Reading a nanobody interface through its mutations

The target is a DUF5606 domain-containing protein, or possibly one domain of it: MSLEKILSISGKPGLYVLKVQTRTGFVAESLLDGKKITVSLKSNVSLLSEISIYTYESEKPLAEIMQNIAKRENNGQTISHKEDNATLLSYFREVLPEYDEERVYASDVKKIVSWYNTLQEKGLLVADAPAVAEEDTTPTTEEVVAEKAKAPAKKAKAKKE

The starting binder is a nanobody: QVQLVESGGGSVQAGGSLRLSCAASGVPGNFRAMGWFRQAPGKQREFVAAILHLGGSTYYADSVKGRFTITRDNAKNTMYLQMDSLKPEDTAVYYCNAVKLNISGDLEEYWGQGTQVTVSS

Structure prediction before any mutation:
């Protein structure tokens, strides 16, 4: 599953797809209503590919969690983020038995299942999960002072490996 | 376990160049940011440069702007600092830093062990 272009924007509901990099920010398209917005370099924006979930021994990338849910649900929808906290936490224990129950809250699980259902509805989930590879090949590839930039920003670069 | 390993430090005459590398391993997904800090003897650790994952945006301390260039190779999970027109005041231990984002919004910091850069007159 590739979450490299999926954005969460603080203060805005739902998920967005990064469409165009500009010199002052980005153009993002809402997965809720398809409307495009300009996202400035100062906005509090997170790529889902940057997000991990605490486990007792380490952390797991959100993309791996999404793949696990997809396999469990046969690529269908999962439980609603509107379920009560006990139901959400119990469900998540089945998805990721090693999750750190002291550091992962019901509000985090609400985000995960809500985002999963949004991505599943839009057909953005990848069926060929690399979990079978069974290696920490999360590519693979910010710092305290980089937080002065808290806004994610982009320079035009020819990049990819 | 996330590990950051710096390399490329050494001694050079003023006006010279060095290229630092920071290789990351054990990373669960992508870092939100990577960067460089430095600490000269008897001084506080200071920011040098950073690069964000989103958009590849870069930031530099005023003292190095125009002389240093930070880049990242996501395929190798490695960040670089090209240091040109080096000055004696750039002499310091250079530390790699990386920031990881968690679902709850926590930012976790990781640090390398540092690599010495010495610039002689």
């Amino acid at each position: 599953m590739s979450l490299e272009k999926i954005l969460s924007i603080s203060g805005k509901p739902g998920l967005y797809v990064l469409k165009v990099q500009t010199r002052t920010g980005f153009v993002a398209e809402s997965l809720l209503d398809g409307k495009k917005i300009t996202v400035s370099l100062k906005s509090n924006v997170s790529l889902l590919s940057e997000i991990s979930i605490y486990t007792y021994e380490s952390e797991k990338p959100l993309a791996e969690i999404m793949q696990n849910i997809a396999k469990r649900e046969n690529n269908g929808q999962t439980i609603s983020h509107k379920e009560d906290n006990a139901t959400l936490l119990s469900y998540f224990r089945e998805v990721l038995p090693e999750y750190d129950e002291e550091r992962v809250y019901a509000s985090d699980v609400k985000k995960i299942v809500s985002w999963y259902n949004t991505l599943q509805e839009k057909g953005l989930l990848v069926a060929d999960a690399p979990a079978v590879a069974e290696e920490d090949t999360t590519p693979t590839t910010e710092e305290v002072v980089a937080e002065k930039a808290k806004a994610p920003a982009k320079k035009a670069k020819a990049k990819k490996e | 376990q996330v590990q950051l390993v710096e390399s490329g430090g050494g001694s050079v005459q003023a006006g010279g160049s060095l290229r630092l590398s920071c290789a990351a391993s054990g990373v669960p997904g992508n870092f939100r940011a990577m960067g460089w800090f430095r600490q000269a003897p008897g001084k506080q650790r200071e920011f040098v440069a950073a690069i964000l994952h989103l958009g590849g945006s870069t930031y530099y301390a005023d003292s190095v702007k125009g002389r240093f260039t930070i880049t990242r190779d996501n395929a190798k999970n490695t960040m670089y600092l090209q240091m040109d027109s080096l000055k004696p005041e750039d002499t310091a231990v250079y530390y790699c830093n990386a920031v990881k984002l968690n679902i709850s919004g926590d930012l976790e910091e990781y640090w390398g062990q540092g690599t010495q850069v010495t610039v002689s007159s």

Numbering runs sequentially along each chain and follows no antibody scheme. All structures and effects on binding described here are computational predictions, and none comes from an experiment.

The site combines strand and helix surfaces of the target. At the start, the binder's CDR1 meets target S49, E50 and E59, while CDR2 lies against target L7, F26, V45 and L47, near the acidic E4. CDR3 forms backbone hydrogen bonds with target S52 and reaches toward a helix bearing I112 and W115. Each variant is compared with the working design, the best binder up to that point.

The first mutation is S to I at position 57, in CDR2, and its predicted effect is positive. The serine only grazes target L41, whereas isoleucine packs against it, plausibly because a larger nonpolar group suits a leucine neighbor. The binder also shifts, and its H53 trades packing on target E50 for a hydrogen bond to S49. This variant becomes the working design.

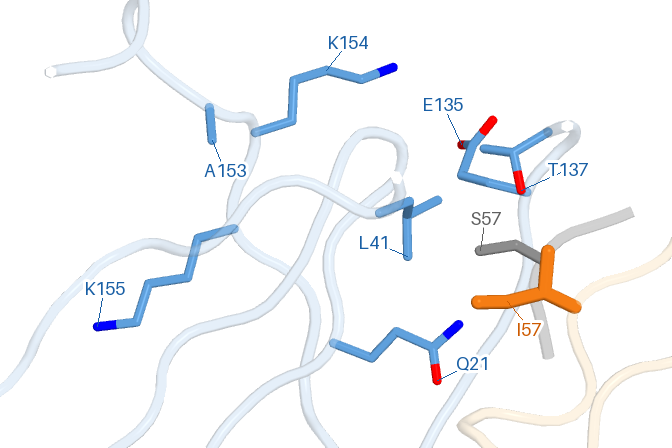
S to I at position 57 near target Q21 and L41, with the old side chain gray, the new one orange and target residues blue. These views use one predicted model apiece and draw its polar contacts as dashes; the discussion ignores those that don't recur across predictions.

Changing L to F at position 101, in CDR3, is predicted to diminish binding. Leucine packs against target E50 and I51. Phenylalanine keeps the backbone hydrogen bonds to target S52 but loses that packing, suggesting that the rigid ring fits poorly. As the binder moves, its N30 gains contacts while R32, H53 and L54 each lose one. The leucine stays.

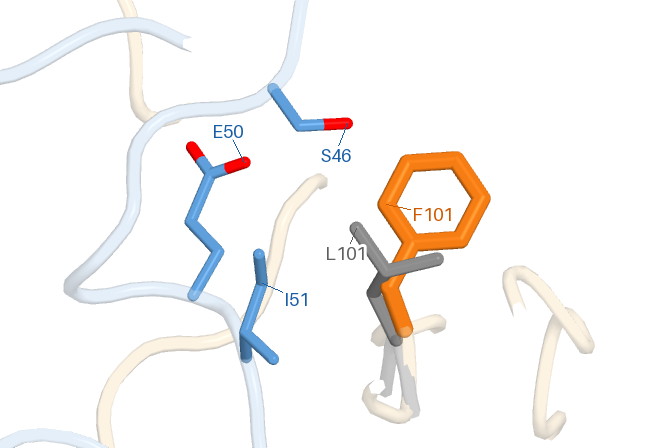
L to F at position 101, with target S46, E50 and I51.

With I to V at position 103, also in CDR3, predicted binding is essentially unchanged. Isoleucine nestles among target I51, I53, D108, I112 and W115. Valine, one carbon smaller, no longer reaches I112 but keeps the other contacts, including backbone hydrogen bonds to target S52 and K111. That seems to suffice, but without a gain the working design keeps isoleucine.

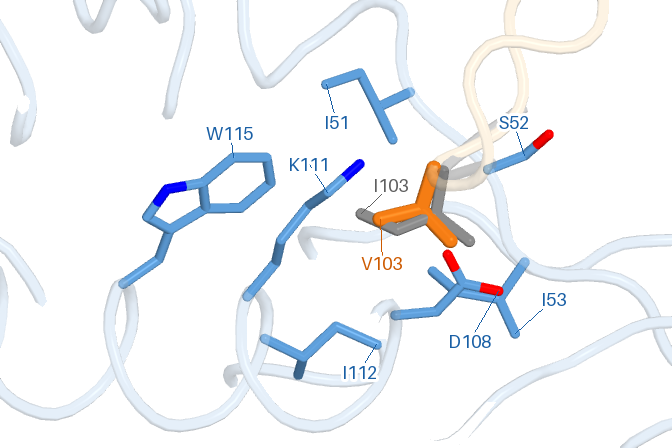
I to V at position 103, among target I51, I53, D108, I112 and W115.

In CDR1, F to Y at position 31 is computed to be neutral. Phenylalanine only brushes target E50, and tyrosine finds no lasting partner for its added hydroxyl. Nearby contacts rearrange, with binder P28 moving from target E59 to P61, to no net advantage. The mutation is not kept.

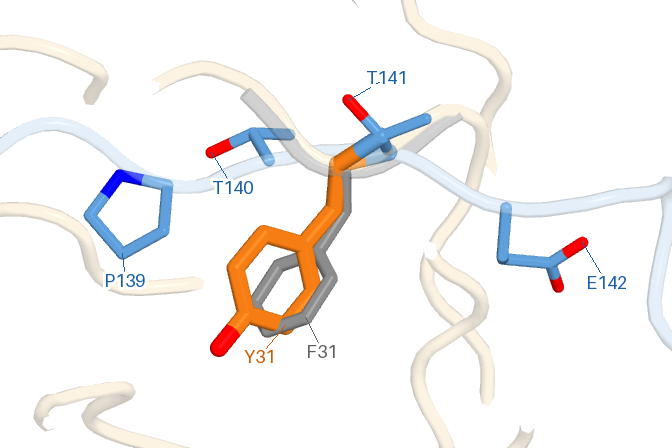
F to Y at position 31 near target P139, T140, T141 and E142, with the old binder superimposed on the new pose.

The modelled interface deteriorates sharply with L to R at position 54, in CDR2. Leucine rests on target F26, V45 and L47, and arginine retains only F26 and L47. A charged group is costly to bury among nonpolar side chains, which may explain the damage. Binder H53 also loses its packing on target L47, and hydrogen bonds from binder R32 and G55 disappear. Leucine is retained.

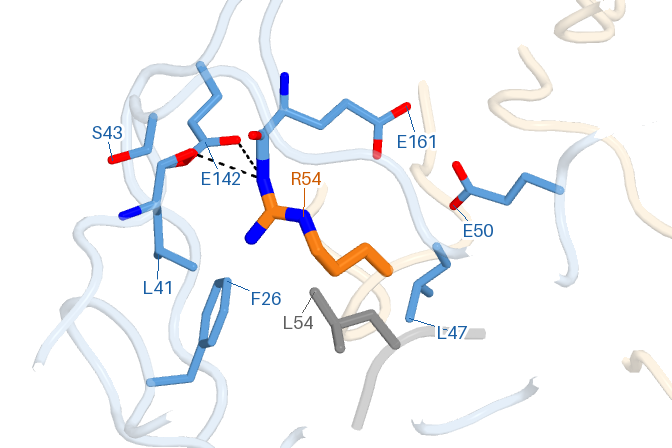
L to R at position 54, with target F26, L41, L47 and E50.

Next door, H to R at position 53 is predicted to boost binding. Histidine hydrogen-bonds to target E4 and S49, while arginine forms a salt bridge with E4 and still packs on L47. Its charge has an acidic partner here, but the gain may also reflect a shift in the pose: binder K100 acquires a salt bridge with target E59, although K100 and L101 each lose a hydrogen bond. R53 joins I57 in the working design.

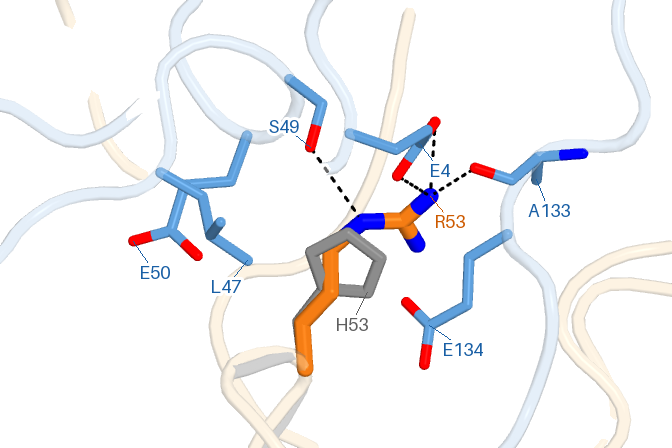
H to R at position 53 beside target E4, L47, S49 and E50, with the old binder superimposed on the new pose.

The mutation L to K at position 52, in CDR2, is predicted to be harmless. Neither side chain holds a contact with the target, so the new charge apparently has little to disturb. Binder I57 picks up packing on target F26, but the variant offers no overall gain and is set aside.

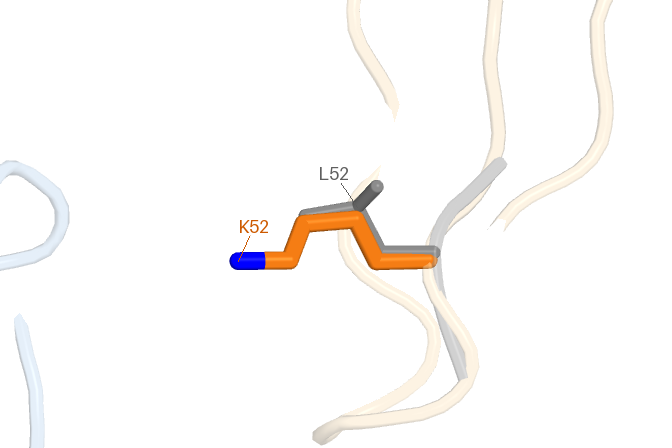
L to K at position 52, with no target residue near enough to be drawn.

For N to P at position 30, in CDR1, the predicted effect is negative. Asparagine hydrogen-bonds to the backbone of target S49, whereas proline packs against E50. Proline cannot donate a hydrogen bond and also constrains the loop, and either property could account for the loss. Asparagine stays.

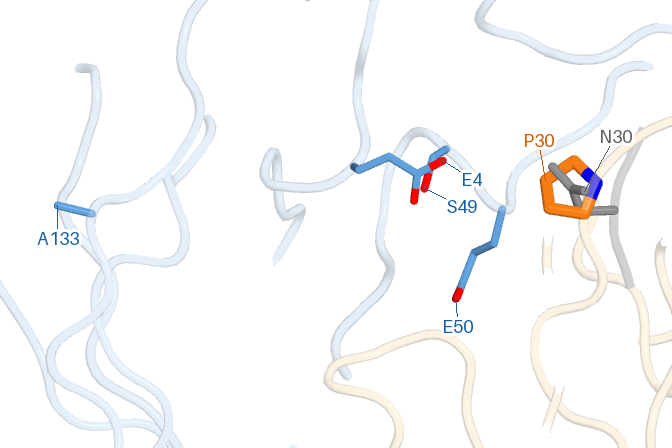
N to P at position 30, with target E4, S49 and E50.

Repeated now that R53 is present, L to F at position 101 is computed to be strongly unfavorable. Leucine packs on target I51 and pairs its backbone with S52, but phenylalanine makes only glancing contact with this region. The neighboring binder N102 also loses its hydrogen bond to the S52 backbone. New CDR1 contacts do not compensate, and the ring seems to pry CDR3 from its seat. Leucine again remains.

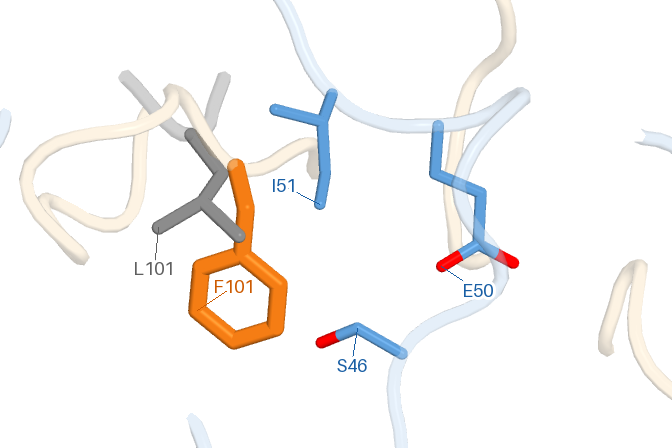
L to F at position 101 in the binder carrying R53, with target S46, E50 and I51.

Changing R to L at position 53 leaves predicted binding about level. The salt bridge to target E4 goes, but leucine packs on L47 and E50, and binder L101 regains a hydrogen bond to target S52. A positive charge is therefore apparently not essential here; packing on L47 is what all three residues tried share. The working design keeps arginine.

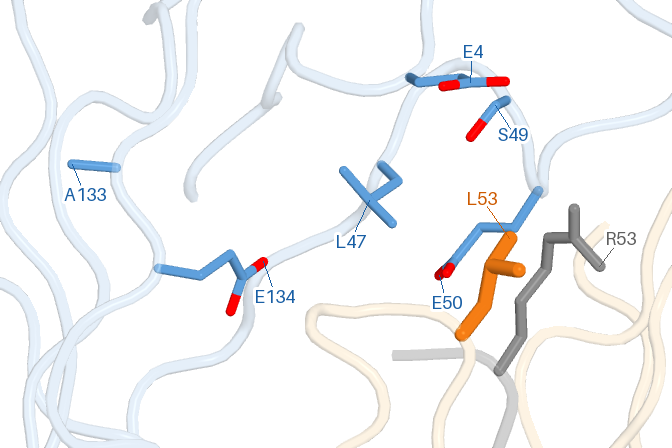
R to L at position 53, with target E4, L47, S49 and E50.

A to F at position 50, in CDR2, has no appreciable predicted effect. Despite its much greater size, phenylalanine makes no steady contact with the target, and neither does alanine. The added bulk is not carried forward.

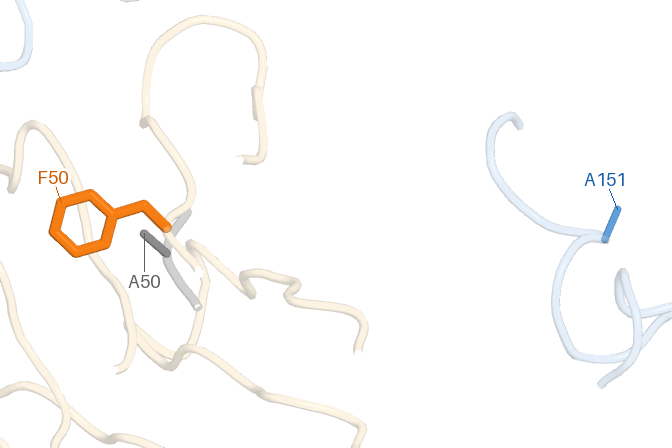
A to F at position 50, with target A151.

With I to V at position 57, the modelled interface holds steady. Both residues pack on target L41, so the smaller branched side chain seems sufficient for this contact. Isoleucine stays.

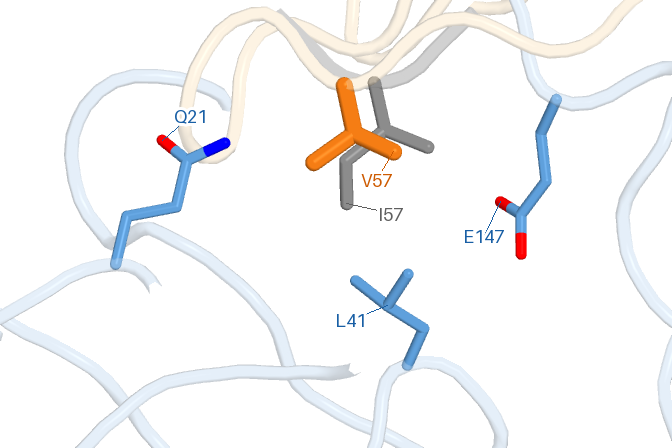
I to V at position 57, with target Q21, L41 and E147.

In CDR3, L to V at position 107 is predicted to be neutral. Neither residue engages the target consistently. Binder L101 loses its packing on target I51 as the pose adjusts, without an evident cost, so that contact alone probably does not explain the results at position 101. The working design is unchanged.

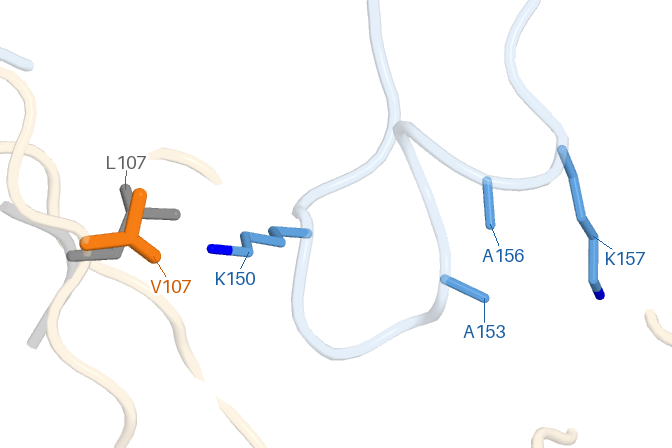
L to V at position 107, with target K150, A153, A156 and K157.

The mutation I to F at position 57 makes little computed difference. The ring keeps the contact with target L41 and extends to Q21 and G25. Since valine, isoleucine and phenylalanine perform alike, covering L41 with a nonpolar group appears to matter more than touching additional residues. Isoleucine is kept.

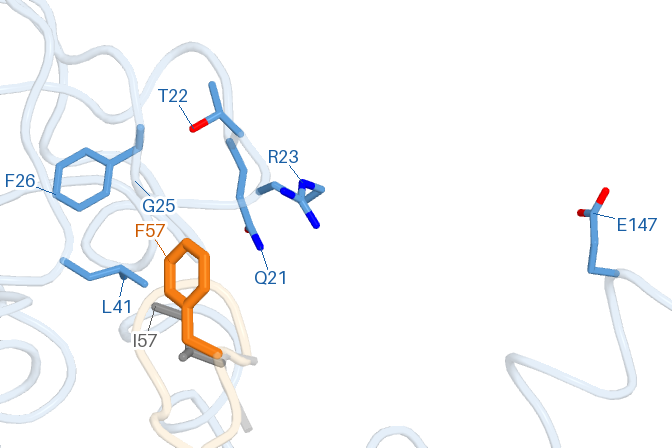
I to F at position 57, with target Q21, G25, F26 and L41.

Y to L at position 110, in CDR3, is predicted to be harmless. Tyrosine's faint contact with target E59 vanishes, and leucine adds none. Binder N30 gains contacts with target E50, I51 and S52, while binder K100 loses its hydrogen bond to S52. These changes may offset one another, and tyrosine remains.

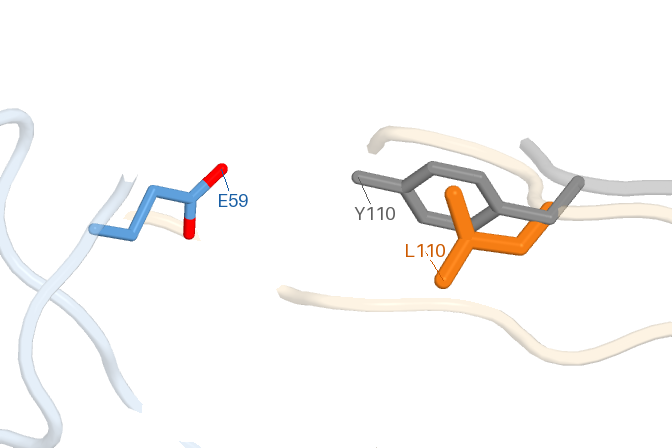
Y to L at position 110, with target E59.

The modelled interface improves with G to L at position 55, in CDR2. Glycine offers a backbone hydrogen bond to target Q21, and leucine replaces it with packing against L18, Q21 and F26. Covering this largely nonpolar surface probably outweighs both the lost bond and the contact that binder L54 gives up with target V45. The mutation is kept.

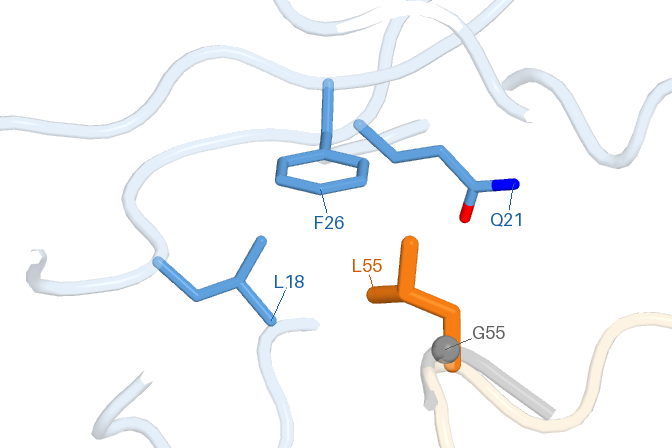
G to L at position 55, with target L18, Q21 and F26.

The best design overall carries three CDR2 mutations: H to R at position 53, G to L at position 55 and S to I at position 57. Its interface is modelled with confidence, and it is predicted to bind far better than the starting nanobody.

Its sequence is: QVQLVESGGGSVQAGGSLRLSCAASGVPGNFRAMGWFRQAPGKQREFVAAILRLLGITYYADSVKGRFTITRDNAKNTMYLQMDSLKPEDTAVYYCNAVKLNISGDLEEYWGQGTQVTVSS

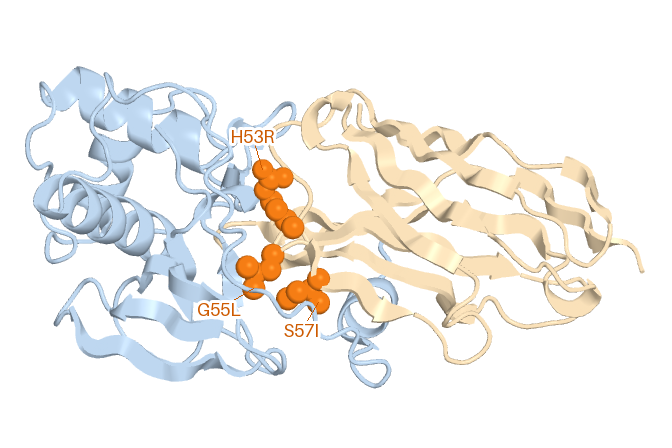
The final complex, with the target pale blue, the binder pale orange and the side chains that differ from the start shown as orange spheres.

The predictions favor a binder whose CDR2 covers the target's nonpolar patch of L18, F26, L41 and L47. That means leucine at binder positions 54 and 55, and a hydrophobic residue at 57, where valine, isoleucine and phenylalanine all serve. At position 53, arginine can pair with target E4 while packing on L47, though leucine does about as well.

In CDR3, they favor preserving the backbone pairing with target S52, with leucine at binder position 101 and isoleucine or valine at 103 facing target I53 and W115. In CDR1, asparagine at 30 supplies a hydrogen bond to target S49. Binder R32 and K100 form salt bridges with target E50 and E59, although no variant tests those two positions directly.

The changes to avoid, by these predictions, are arginine at binder position 54, phenylalanine at 101 and proline at 30. The substitutions tried at positions 31, 50, 52, 107 and 110, which have little or no contact with the target, bring no computed benefit.